The target is a bacterial glycosyl hydrolase, or one domain of it: MHKLLLHPAVPGRVYQRNHFGIYRSDDFGDTWYAIHGGLDSDFGFGMALDYGDPDTCYVVPLSAKQGAFRATEGAFRVYRWKGGKRGWTGLTRGLPKEGAYLNVLREGMSSDTLNPCGVYVGTGTGQVFHSADAGNSWRTLAEYLPPVLSVSATVV

The starting design is a 67-residue minibinder: SKVYIEIERAELREDKKTLEVFILVLDRNGYTIFKSYSKHENVSEEEAERIVEEEVKEVEKRLKELN

Computed backbone of the complex, before any changes:
């Protein structure tokens, strides 16, 4: 199991990333259904939730086949899932579009409690990308860091 | 509301007894609020986890005091 997140606003709602993909439960983990259809890769470690929208989660797909666990094809994308019929949307505005073989570790992805939520992605190559609008656009908040193992946000 | 972004690296060195903790705090514009480094010798993995938790908690306390 790579990551398990409980949604604080909806009892029994759990999101899981594991070796086989990305799953959601609505009954405290008694039953699970796959939500990973439509991604470049169903493999990866990072996941974050939208605490104000229990039907939304974010992931960064990685390739497991080449050992480096990098974004596929060098185009760095964050994917946002919306429950129901919407599915996954590739979020690219403000993110590197080529030559960006970045990785994101388990704790390198998080969100805040604002509305719209902030989403934060730290990479093994030393970048932090930030969206202040629930993933619709991104900017480079920091770069040239040591490999980012953990990124989080505090709202005061 | 203000938002502070915390970037943390906590590593046990090759000797498995020395913990180094790096914390960098940025504001939402990417400006450094502060950074810290600590080194702890003769620590177990369980002690290392507690130390990191306490340092992160202390950072959060400082951020609330700034506001």

The binder's first strand lies alongside the target strand running from L149 to V156, paired through backbone hydrogen bonds. Its side chains also reach the target's L114, Y120, V128 and L141, and the loop around P146.

All structures and effects here are computed predictions, not measurements. Each round makes substitutions in the parent, the best design so far.

## Round 1: I5N

How does predicted binding shift with I5N? It falls sharply. The binder's I5 rests against target Y120 and L141, whereas asparagine finds no steady contact and the binder changes position. A small polar amide probably cannot replace a hydrocarbon on this greasy patch.

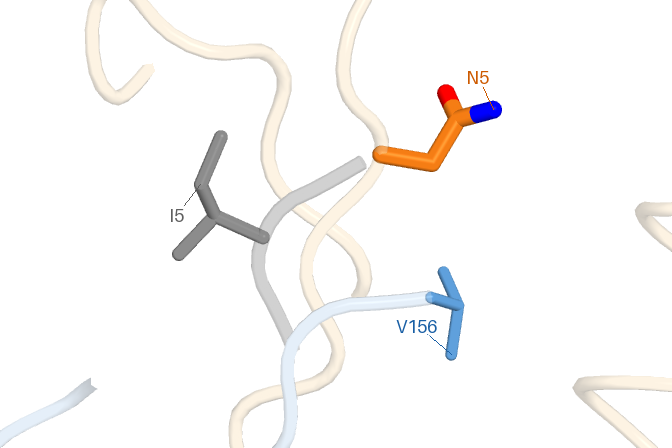
I5N near target V156, with the old binder overlaid on the new pose, the old side chain gray, the new one orange and the target's residues blue. The close-ups each come from a single predicted structure, whose polar contacts are dashed; a bond that most other predictions lack is treated as absent in the text.

## Round 2: G30D and K64R

What should G30D with K64R do to binding strength? Probably weaken it. In the binder's loop, D30 gains a backbone hydrogen bond to target R139, but R28 loses its own. Helix position 64 gives up a faint contact with target V156, and the binder moves, pulling its R9 off target P147 and L149. The parent stays.

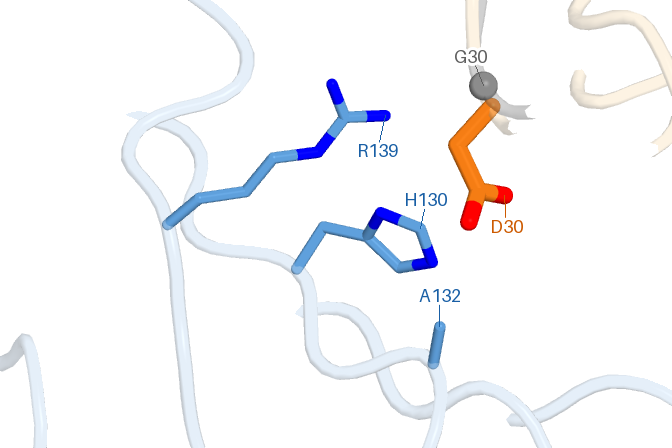
G30D beside target H130, A132 and R139, with the old binder overlaid on the new pose.

## Round 3: I5K and I7F

Is the I5K, I7F variant predicted to bind better or worse? Much worse. Binder position 5 leaves target Y120 and L141, position 7 loses its packing against V128 and V148, and both new residues only graze the target. Charge, bulk or both may be responsible.

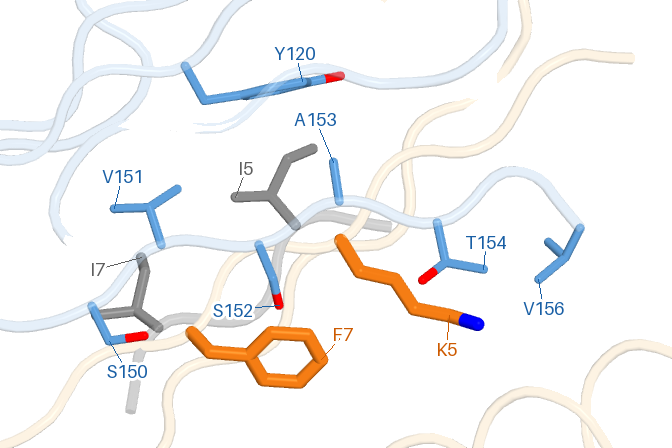
I5K and I7F with target Y120 and the strand from S150 to V156.

## Round 4: G30E and K64Q

Which way does predicted binding move with G30E and K64Q? Downward. The binder's E30 forms a salt bridge with target R139 and lies against H130 and A132, while Q64 has no steady partner. Again the binder moves, and its R9 and R28 lose contacts. An attractive new salt bridge does not guarantee a better interface.

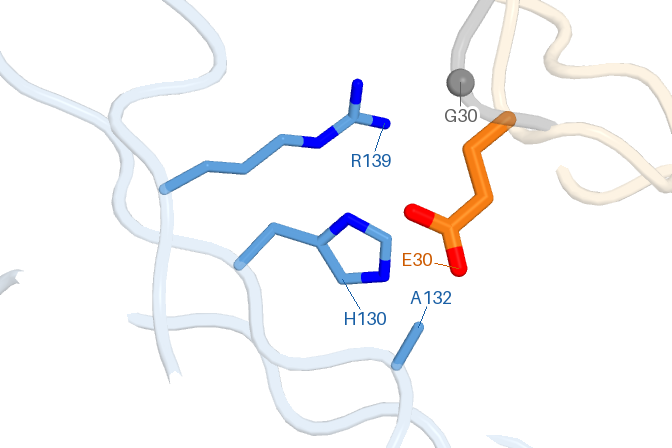
G30E beside target H130, A132 and R139, with the old binder overlaid on the new pose.

## Round 5: L24E and L26S

Do L24E and L26S shift predicted binding? Yes, steeply downward, leaving no reliable placement for the binder. In its second strand, L24 brushes target L145 and L26 sits against L141. Polar replacements probably remove hydrophobic cover, and may also unsettle the binder's fold.

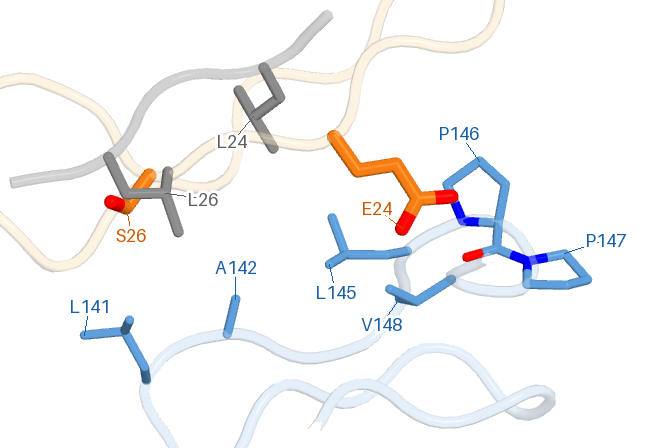
L24E and L26S overlaid on the parent's pose, near target L141, A142 and L145 to V148.

## Round 6: K2N and L24R

What would we expect from K2N with L24R? Much weaker binding, again with no dependable pose. The binder's K2 bonds to target V156 through its backbone, which asparagine could also do. That makes the new charge near target L145 the likelier cause, though it is not tested alone.

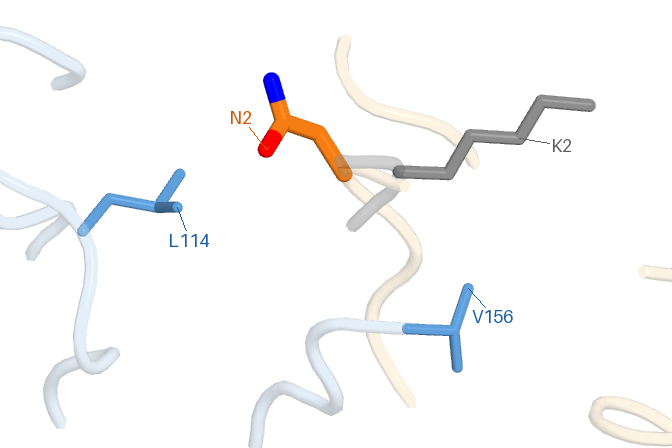
K2N overlaid on the parent's pose, near target L114 and V156.

## Round 7: R9Q and L26M

Is R9Q with L26M a better or worse predicted binder? Worse. The binder's Q9 hydrogen-bonds to the backbone of target P146 and P147 but lacks arginine's contact with L149. M26 keeps target L141 and adds A142. With mostly gains on show, the contacts do not explain the decline.

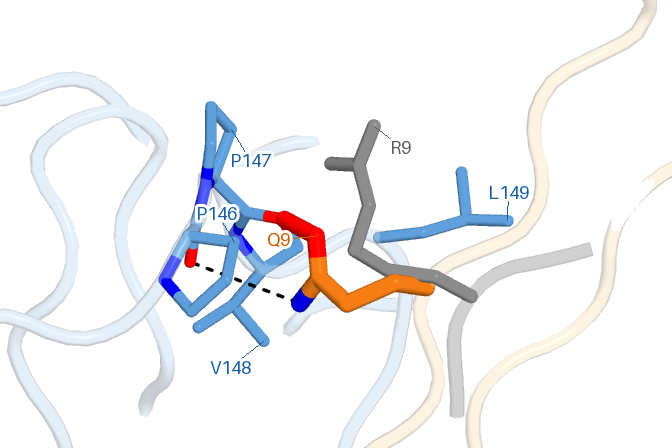
R9Q beside target P146, P147, V148 and L149.

## Round 8: E8V

In which direction does E8V take predicted binding? Upward, making this the new parent. The binder's E8 pairs with the backbone of target S150, and valine pairs with both L149 and S150. Branched at its beta carbon, valine favors a strand conformation and plausibly steadies this end of the pairing. The gain comes despite binder R9 losing its bond to P147 and its contact with L149.

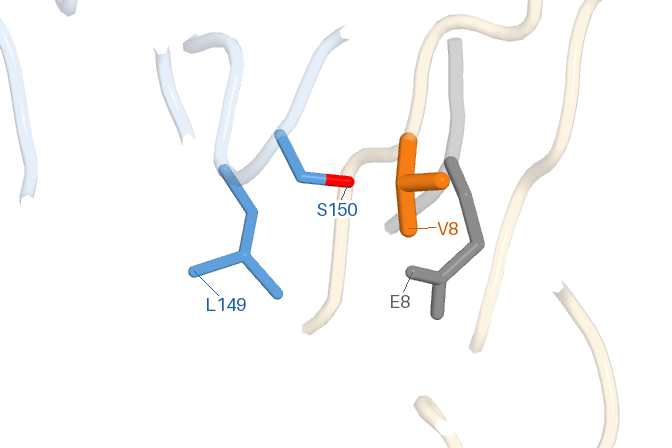
E8V beside target L149 and S150.

## Round 9: R28D

Does predicted binding shift with R28D? Not appreciably, so the parent stays. Both binder residues hydrogen-bond to target R139 through their backbone, which probably explains why reversing the charge matters so little.

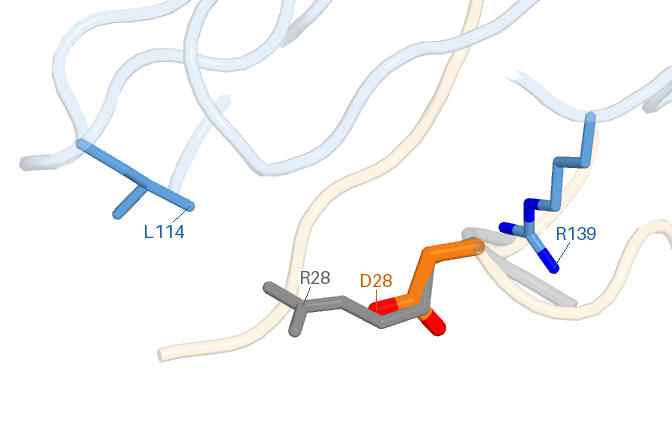
R28D with target L114 and R139.

## Round 10: K2E and R9H

What are K2E and R9H expected to do to binding? Strengthen it, and both carry forward. The binder's E2 keeps the backbone bond to target V156 but no longer leans on it. H9 lies against target P146 and P147, as arginine does, and restores the hydrogen bond to P147's backbone. Binder F22 also settles onto P146. A compact ring may suit these prolines, but the two substitutions share the credit.

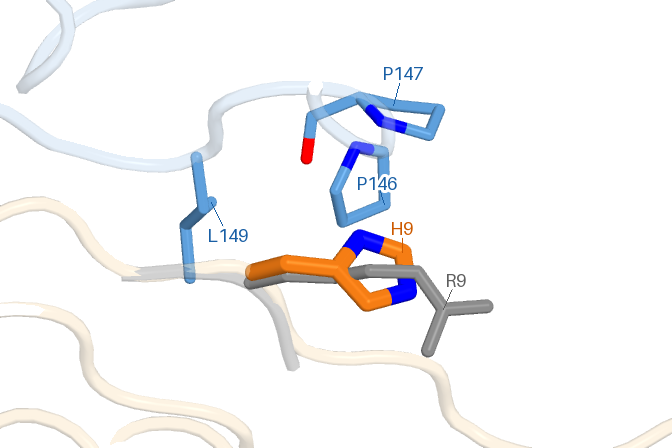
R9H beside target P146, P147 and L149.

## Round 11: E2K and V8I

Is the E2K, V8I variant better, worse or the same in prediction? About the same, and it is not kept. Binder K2 regains its side-chain contact with target V156, and I8, beta-branched like valine, preserves the pairing with L149 and S150. Restoring lysine at no evident cost hints that H9 matters more than E2.

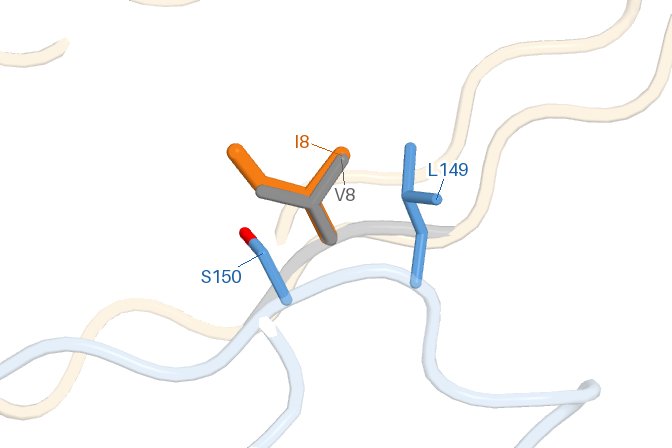
V8I beside target L149 and S150.

## Round 12: V8E and H9R

Where does predicted binding go with V8E and H9R? Far downward. Returning to these starting residues costs binder position 8 its backbone bond to target L149, and position 9 its hold on P147. This end of the strand appears central to the earlier gains.

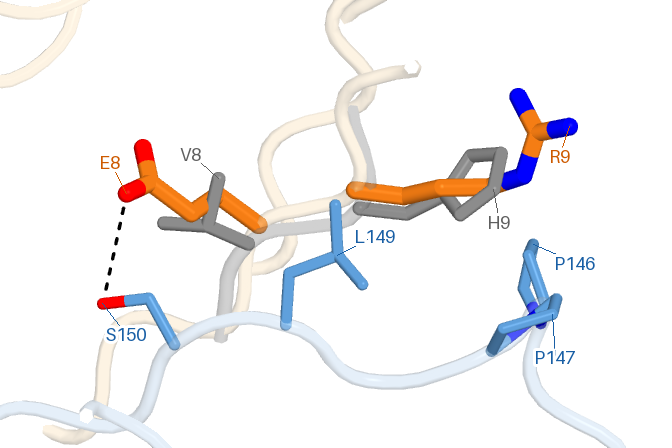
V8E and H9R with target P146, P147, L149 and S150.

## Round 13: I7F and V8M

How do I7F and V8M shift predicted binding? Downward. The parent's I7 nestles among target V128, L145 and V148, whereas phenylalanine trades V128 for P146. M8 keeps the backbone pairing and adds side-chain contact with target L149 and S150. A poorer fit at position 7 or the loss of beta branching could outweigh that.

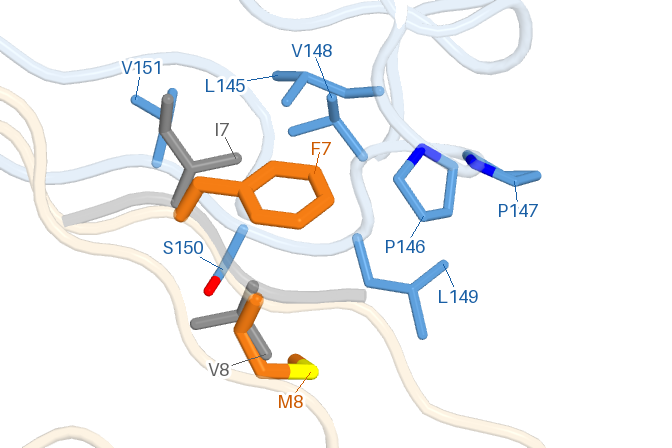
I7F and V8M along target L145 to V151.

## Round 14: Y4M and I7L

What should Y4M with I7L do to binding? Probably weaken it. The binder's M4 keeps tyrosine's contacts with target T154 and V156. L7 retains target V128 and gains V151, but loses L145 and V148. Leucine is as hydrophobic as isoleucine, so shape may be the issue, although Y4M could contribute.

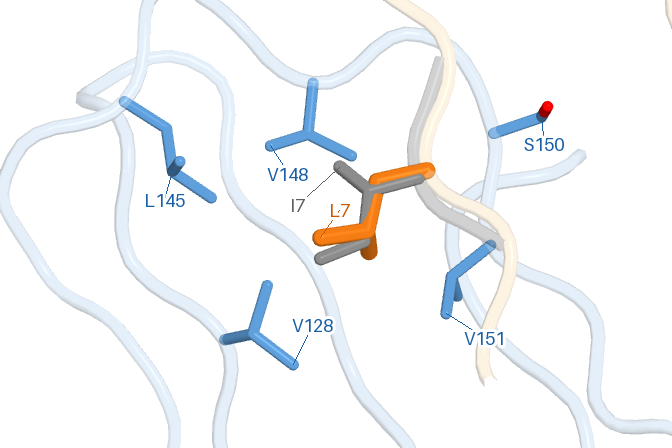
I7L among target V128, L145, V148, S150 and V151.

## Round 15: I5K

Is I5K alone predicted to be better or worse than the parent? Far worse, with no convincing pose. Like asparagine, lysine brings a polar group to the binder position facing target Y120 and L141, reinforcing the inference that this spot needs a nonpolar side chain.

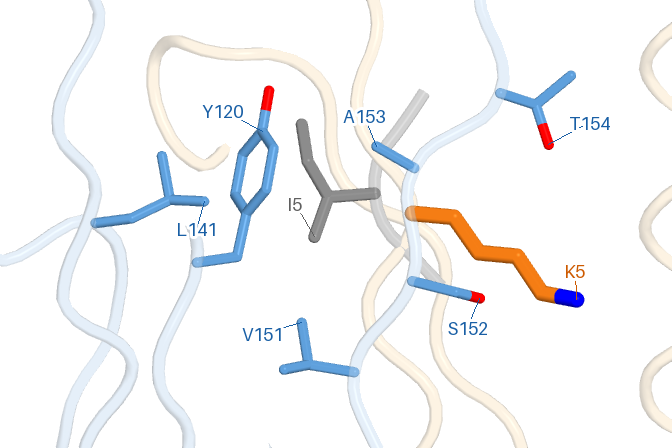
I5K overlaid on the parent's pose, with target Y120, L141 and V151 to T154.

## Round 16: E2D and D27E

Which way do E2D and D27E move predicted binding? Essentially neither way, so the parent stays. Both preserve charge. Binder position 2 keeps its backbone bond to target V156, and loop position 27 still only skims L141.

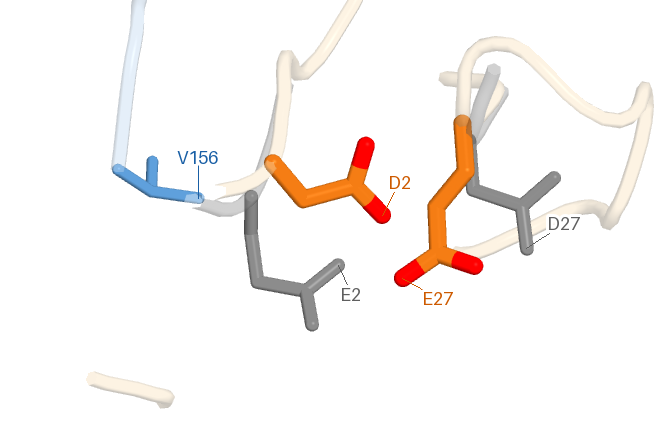
E2D and D27E, shown with target V156.

## Round 17: Y4F

Does Y4F shift predicted binding? Hardly, and it is not kept. The binder's F4 retains the backbone bond to target T154 and the packing against V156, so tyrosine's hydroxyl seems dispensable.

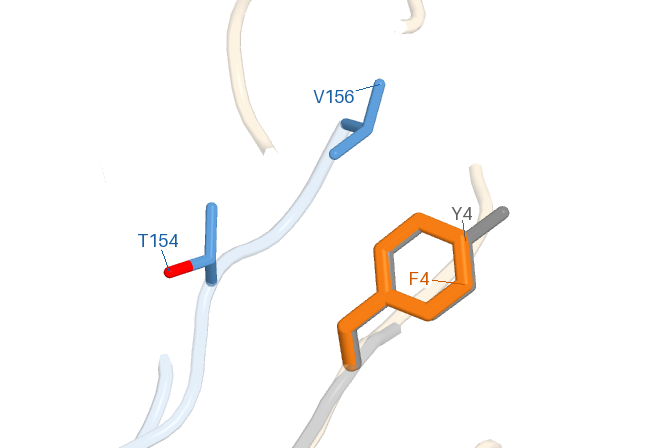
Y4F beside target T154 and V156.

## What this target wants

The best design carries K2E, E8V and R9H, and is predicted to bind far better than the start, with a confidently modelled interface: SEVYIEIVHAELREDKKTLEVFILVLDRNGYTIFKSYSKHENVSEEEAERIVEEEVKEVEKRLKELN

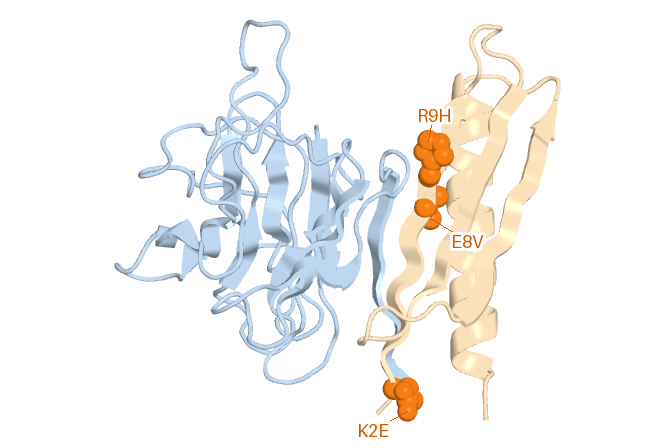
The final complex, with the target pale blue, the binder pale orange and side chains that differ from the start as orange spheres.

The predictions favor a binder strand whose positions 2, 4, 6 and 8 pair with the target backbone from V156 back to L149. Position 8 does best with beta-branched valine or isoleucine. Position 4 accepts tyrosine or phenylalanine, and position 2 tolerates either charge, as does loop position 28.

The alternating positions supply side-chain packing. The favored set is isoleucine at 5 against target Y120 and L141, isoleucine at 7 among V128, L145 and V148, and histidine at 9 against P146 and P147. Behind them, the binder's F22, L24 and L26 offer a hydrophobic face to target P146, L145 and L141.

Above all, the predictions argue against a polar or charged residue at binder position 5. They also disfavor polar residues at 24 and 26, phenylalanine or leucine at 7, and acidic residues at 30, although each of those is seen only alongside another substitution.